# Nanobody swaps against a RelE/StbE family toxin

Target, an addiction module toxin of the RelE/StbE family from Actinomycetes: MTYRVEFSPSASRQFRKLDGSARRRIQGAIELLQGEPRPSGAKKLVGGDGEWRVRTGDYRIIYEIHDDVLLVLVLAVGHRREIYQRL

Starting nanobody: QVQLVESGGGSVQAGGSLRLSCAASGQTDSIRRLGWFRQAPGKEREGVAALRRYGGKTYYADSVKGRFTVSLDNAKNTVYLQMNSLKPEDTALYYCAARGVLRTGPTPFDGYAYWGQGTQVTVSA

The site on the target spans a helix beginning at Pro9, an acidic loop from Leu45 to Glu51, strands carrying Ile62, Glu64 and Leu75, and the tail ending at Leu87. The nanobody reaches it with all three binding loops (CDRs), and its residues are numbered sequentially.

All structures and binding changes here are computed predictions, not laboratory observations. Each mutant is built on, and compared with, the incumbent: the best design so far.

## Asp29Leu

Problem: Binder Asp29, in CDR1, hydrogen-bonds to target Ser8 and Ser10 and packs against Pro9 and Ser10. What does leucine do here?

Solution: The swap is predicted to be deleterious, and no reliable binding pose emerges. Leucine's side chain cannot hydrogen-bond, which probably removes an anchor.

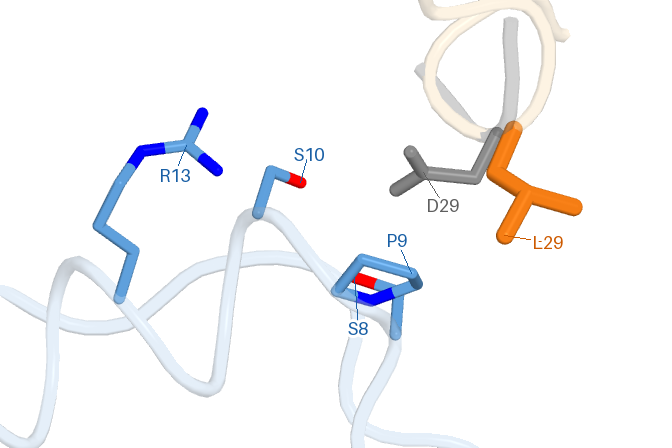
Asp29Leu beside target Ser8, Pro9, Ser10 and Arg13, with the old side chain gray, the new one orange and target residues blue. Throughout, dashed lines are the polar contacts of just the one model drawn; a bond that most other predictions lack is treated as absent in the text.

## Arg52Gly

Problem: In CDR2, binder Arg52 forms a salt bridge with target Asp49 and a hydrogen bond to the Gly48 backbone. How does glycine compare?

Solution: The predicted effect is neutral, so the incumbent stays. Glycine only grazes Asp49, but new packing of binder Val101 on target Glu51 and binder Tyr114 on target Leu87 may compensate.

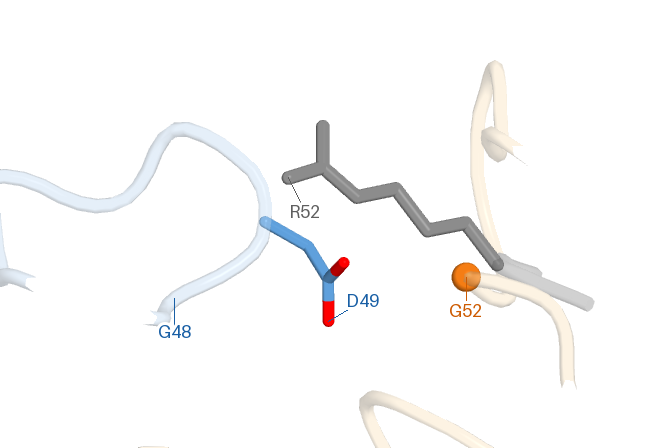
Arg52Gly with target Gly48 and Asp49.

## Val101Trp

Problem: Binder Val101, in CDR3, rests on target Ile62, Leu75 and Leu87. What happens with tryptophan?

Solution: This is predicted to be deleterious, and the mutant's placement is uncertain. The large indole ring is probably too bulky for this hydrophobic patch.

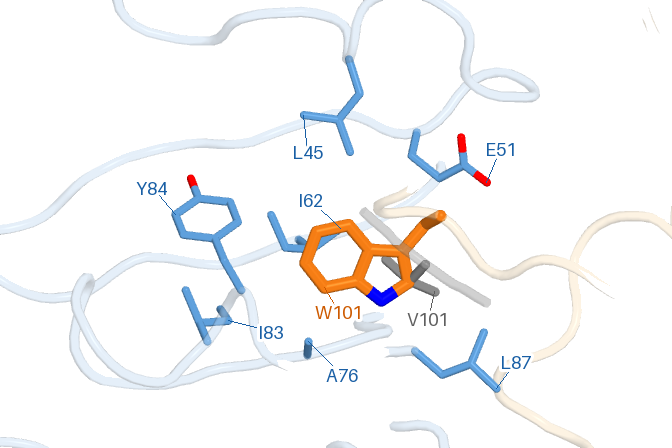
Val101Trp among target Leu45, Glu51, Ile62, Ala76, Ile83, Tyr84 and Leu87.

## Arg103Thr

Problem: Binder Arg103, in CDR3, lies against target Leu87 and hydrogen-bonds to its backbone. How does threonine fare?

Solution: A deleterious effect is predicted, with no trustworthy pose. Threonine is short and uncharged, and probably cannot reach the end of the target chain.

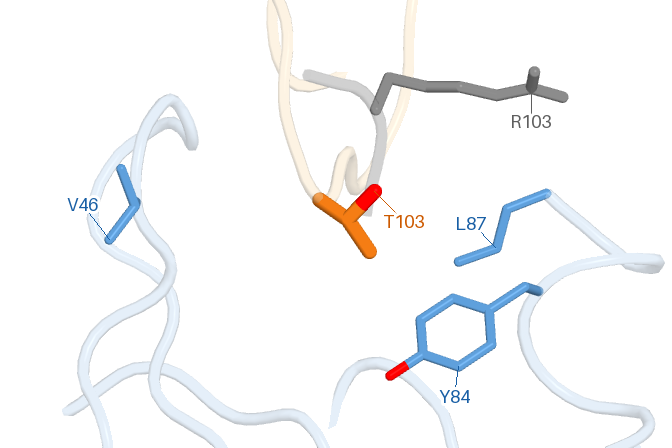
Arg103Thr, overlaid on the incumbent's pose, with target Val46, Tyr84 and Leu87.

## Tyr54Arg

Problem: Binder Tyr54, in CDR2, has no consistent contact with the target. What does arginine change?

Solution: The swap is predicted to be beneficial, and this mutant becomes the incumbent. Arg54 forms a salt bridge with target Glu64, packs on Glu64 and His66, and hydrogen-bonds to the Ile65 backbone. This new foothold apparently outweighs a few contacts lost at target Gly48 and Asp49.

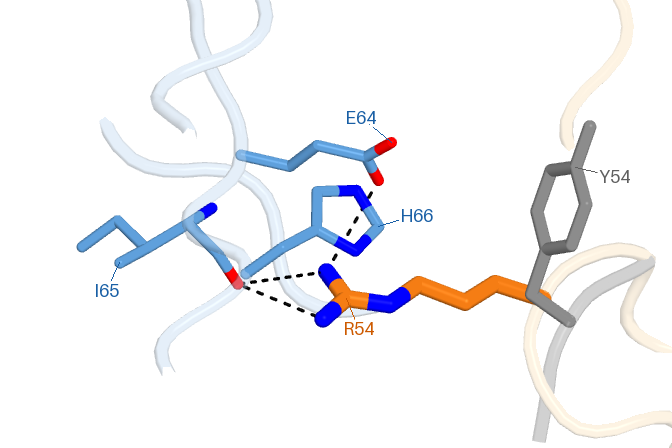
Tyr54Arg with target Glu64, Ile65 and His66.

## Gly55Val

Problem: Neighboring binder Gly55 also makes no lasting target contact. What follows from valine?

Solution: The prediction is deleterious. Valine stays clear of the target too, so contacts do not explain the result; the loop may need glycine's backbone freedom.

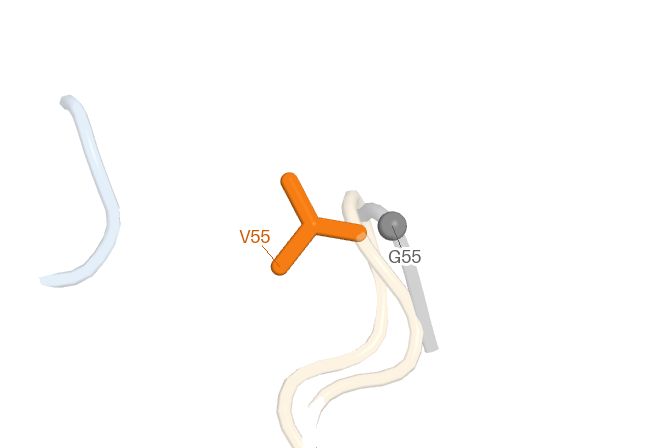
Gly55Val, with no target residue close enough to be drawn.

## Ser30Thr

Problem: Binder Ser30, in CDR1, just brushes target Ser10. What does threonine's extra methyl group do?

Solution: It is predicted to be beneficial, making Ser30Thr/Tyr54Arg the incumbent. Thr30 still only brushes Ser10, and binder Leu102 stops packing on target Leu87. The contacts offer no clear explanation for the gain.

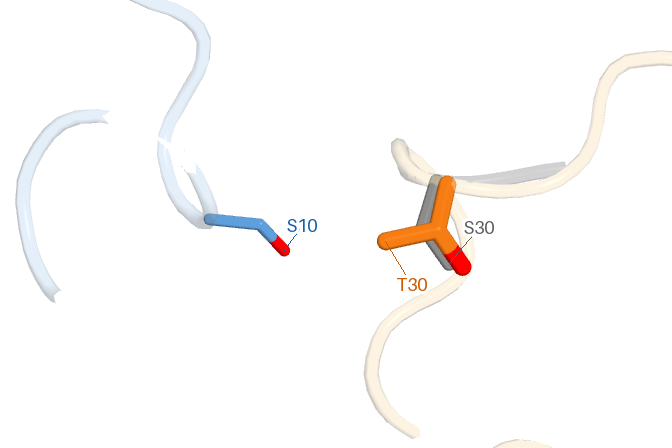
Ser30Thr beside target Ser10.

## Arg52His

Problem: In this incumbent, binder Arg52 simply packs against target Asp49. How does histidine compare?

Solution: Histidine is predicted to be deleterious and hardly reaches Asp49. Glycine gave up that contact at no predicted cost in the starting design, so the ring's shape or the changed background may be responsible.

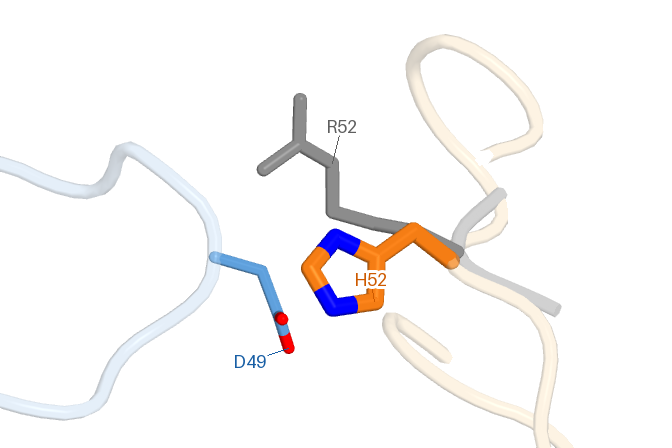
Arg52His beside target Asp49.

## Asp29Leu on Ser30Thr/Tyr54Arg

Problem: Binder Asp29 still hydrogen-bonds to target Ser8 and Ser10. What does leucine do in this background?

Solution: The predicted effect is strongly deleterious, again without a dependable pose. The two accepted swaps apparently cannot substitute for these hydrogen bonds.

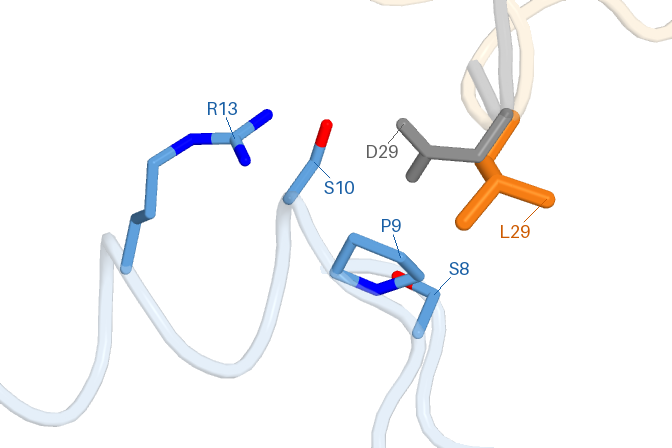
Asp29Leu, overlaid on the incumbent's pose, with target Ser8, Pro9, Ser10 and Arg13.

## Arg54Glu

Problem: Binder Arg54 contacts target Glu64, Ile65 and His66. What happens when its charge is reversed?

Solution: The reversal is predicted to be strongly deleterious. Glu54 hydrogen-bonds to His66 and packs against it, but sits near the negative Glu64. Repulsion in place of a salt bridge is the likely cause, and binder Val101 also loses target Ile62.

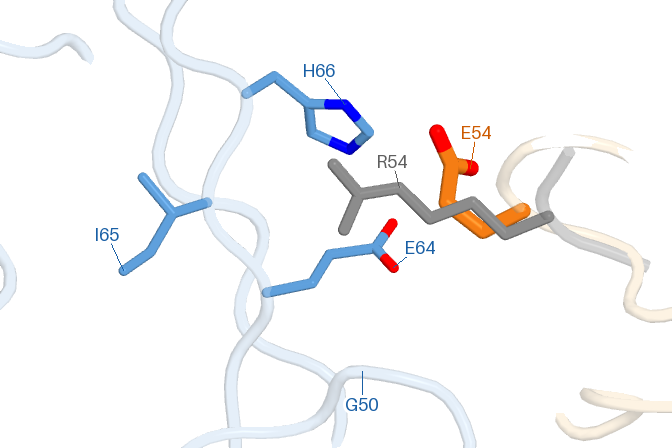
Arg54Glu with target Gly50, Glu64, Ile65 and His66.

## Leu102Gly

Problem: Binder Leu102, in CDR3, packs against target Ile62, Ile83 and Tyr84. How does glycine fare?

Solution: The swap is predicted to be strongly beneficial, and Ser30Thr/Tyr54Arg/Leu102Gly takes over as incumbent. The Gly102 backbone hydrogen-bonds to target Glu51. Binder Arg32 gives up its salt bridge with Glu51 and packs on target Asp49 and Leu75, while binder Arg52 regains the target's Gly48 backbone. Removing the side chain probably lets the loop settle into a fit worth more than leucine's packing.

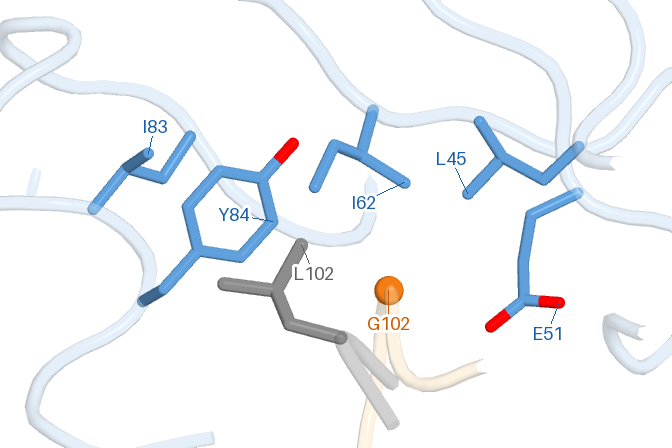
Leu102Gly among target Leu45, Glu51, Ile62, Ile83 and Tyr84.

## Asp29Val

Problem: Binder Asp29 keeps its contacts with target Ser8, Pro9 and Ser10. What does valine do there?

Solution: Valine is predicted to be strongly deleterious. It merely grazes Pro9, and binder Gly105 loses its backbone bond to target Gly47. Like leucine, valine lacks the polar atoms this spot seems to need.

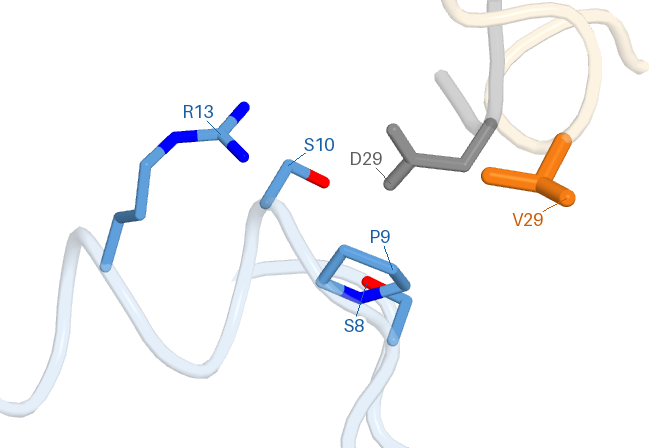
Asp29Val with target Ser8, Pro9, Ser10 and Arg13.

## Gly105Tyr

Problem: Binder Gly105, in CDR3, shares a backbone hydrogen bond with target Gly47. What does tyrosine change?

Solution: A strongly deleterious effect is predicted. The backbone bond moves to target Val46, and binder Arg52 loses its bonds to target Gly48 and Asp49. The ring probably forces the closely fitted loops to shift.

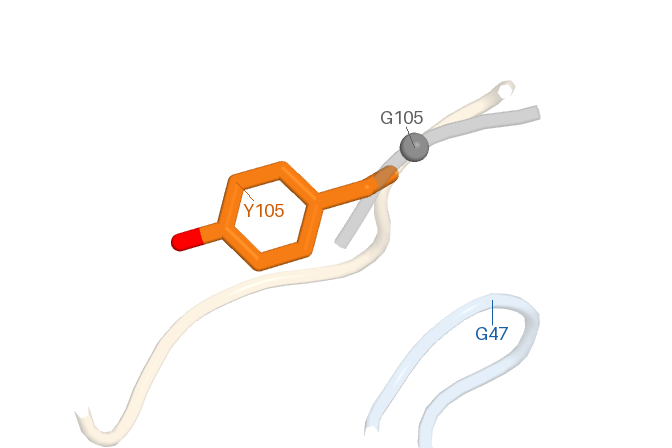
Gly105Tyr beside target Gly47.

## Asp29Ser

Problem: Binder Asp29 hydrogen-bonds to target Ser8 and to both the side chain and backbone of Ser10. How does serine compare?

Solution: Serine is predicted to be strongly deleterious. It keeps both bonds to Ser10 but misses Ser8, and binder Arg52 loses its bonds to target Gly48 and Asp49. One hydroxyl apparently cannot replace a carboxylate.

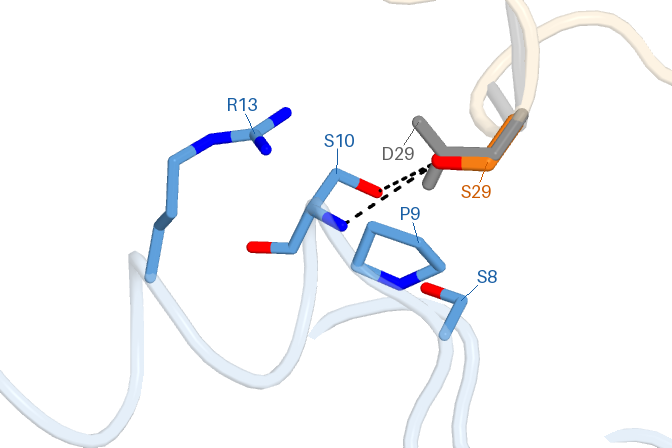
Asp29Ser with target Ser8, Pro9, Ser10 and Arg13.

## Thr30Leu

Problem: Binder Thr30 lightly touches target Ser10 and Leu87. What follows from leucine?

Solution: This one is predicted to be neutral, so threonine stays. Leu30 packs on Ser10, while binder Arg54 stops packing on target Glu64; the two changes may cancel.

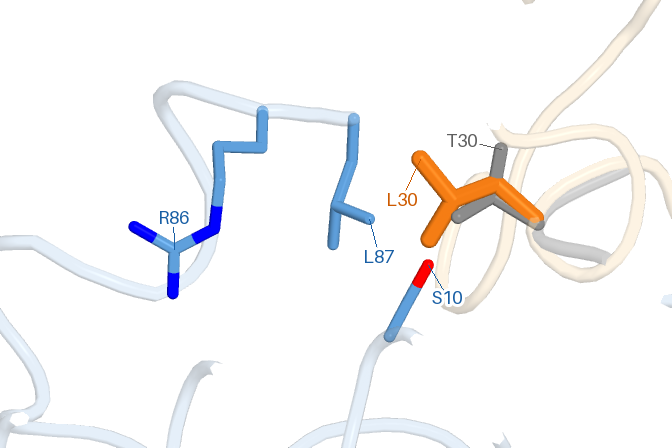
Thr30Leu with target Ser10, Arg86 and Leu87.

## Arg33Gly

Problem: Binder Arg33, in CDR1, packs on target Asp49 and forms a salt bridge with it. What happens with glycine?

Solution: The prediction is strongly deleterious. Gly33 has no stable target contact, and binder Arg52 also loses its bonds to target Gly48 and Asp49. Binder Arg32 picks up a salt bridge to Asp49, but seemingly cannot stand in for both.

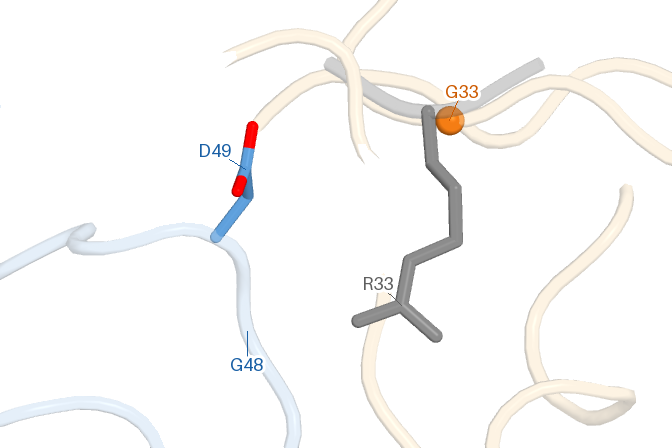
Arg33Gly with target Gly48 and Asp49.

## Asp29Asn

Problem: Binder Asp29 bonds to target Ser8 and Ser10 at the start of the helix. How does asparagine, similar in shape but uncharged, fare?

Solution: It is predicted to be strongly deleterious. Asn29 packs on Pro9 and keeps a hydrogen bond to Ser10, but loses those to Ser8 and the Ser10 backbone. Aspartate probably fits because both its side-chain oxygens accept hydrogen bonds and its charge suits the helix's partially positive end.

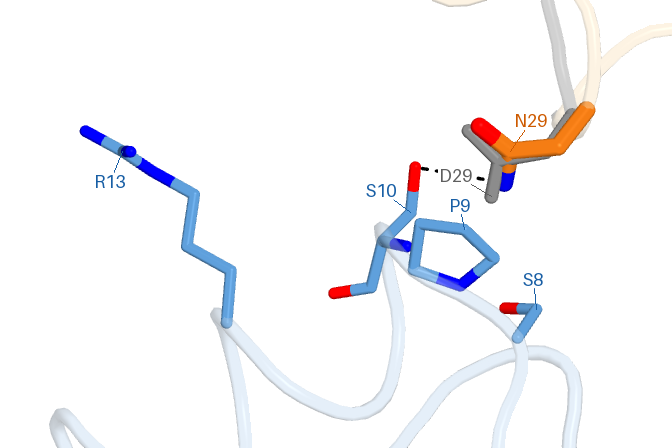
Asp29Asn with target Ser8, Pro9, Ser10 and Arg13.

## The resulting design

The best design overall is Ser30Thr/Tyr54Arg/Leu102Gly. It is predicted to bind far better than the starting nanobody, with a confidently modelled interface.

Final nanobody: QVQLVESGGGSVQAGGSLRLSCAASGQTDTIRRLGWFRQAPGKEREGVAALRRRGGKTYYADSVKGRFTVSLDNAKNTVYLQMNSLKPEDTALYYCAARGVGRTGPTPFDGYAYWGQGTQVTVSA

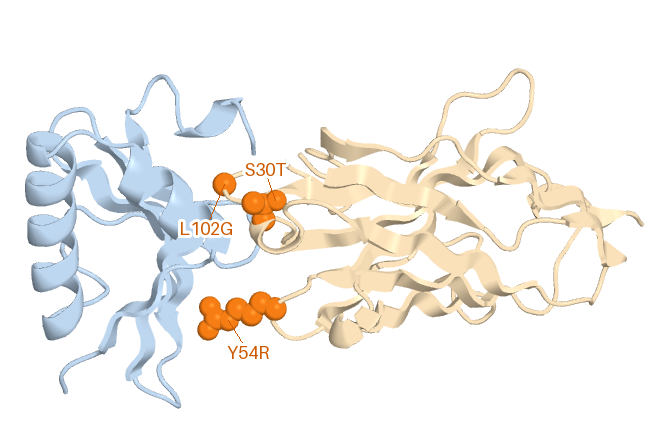
The whole final complex, with the target pale blue, the binder pale orange and side chains that differ from the start as orange spheres.

## What this target wants from a binder

At the target's Ser8 and Ser10, the predictions favor aspartate at binder position 29. Leucine, valine, serine and asparagine all fall short.

Along the target's acidic surface, they favor arginines. Binder Arg33, Arg52 and Arg99 form salt bridges with target Asp49; of the two tested, Arg33 appears more important. Binder Arg32 pairs with target Glu64, while binder Arg54 packs on Glu64 and His66 and bonds to the Ile65 backbone, though its own salt bridge is absent from the final model.

In CDR3, the predictions favor a compact hydrophobic residue at 101 against target Ile62, Leu75 and Leu87, and arginine at 103 to reach the Leu87 backbone. Glycines at 102 and 105 suit backbone bonding to target Glu51 and Gly47. At the edge of the interface, binder position 30 does about equally well with threonine or leucine.

The predictions argue against a negative charge at binder position 54, histidine at 52, valine at 55 and bulky side chains at 101, 102 or 105. Here, a close backbone fit appears to count for more than added hydrophobic bulk.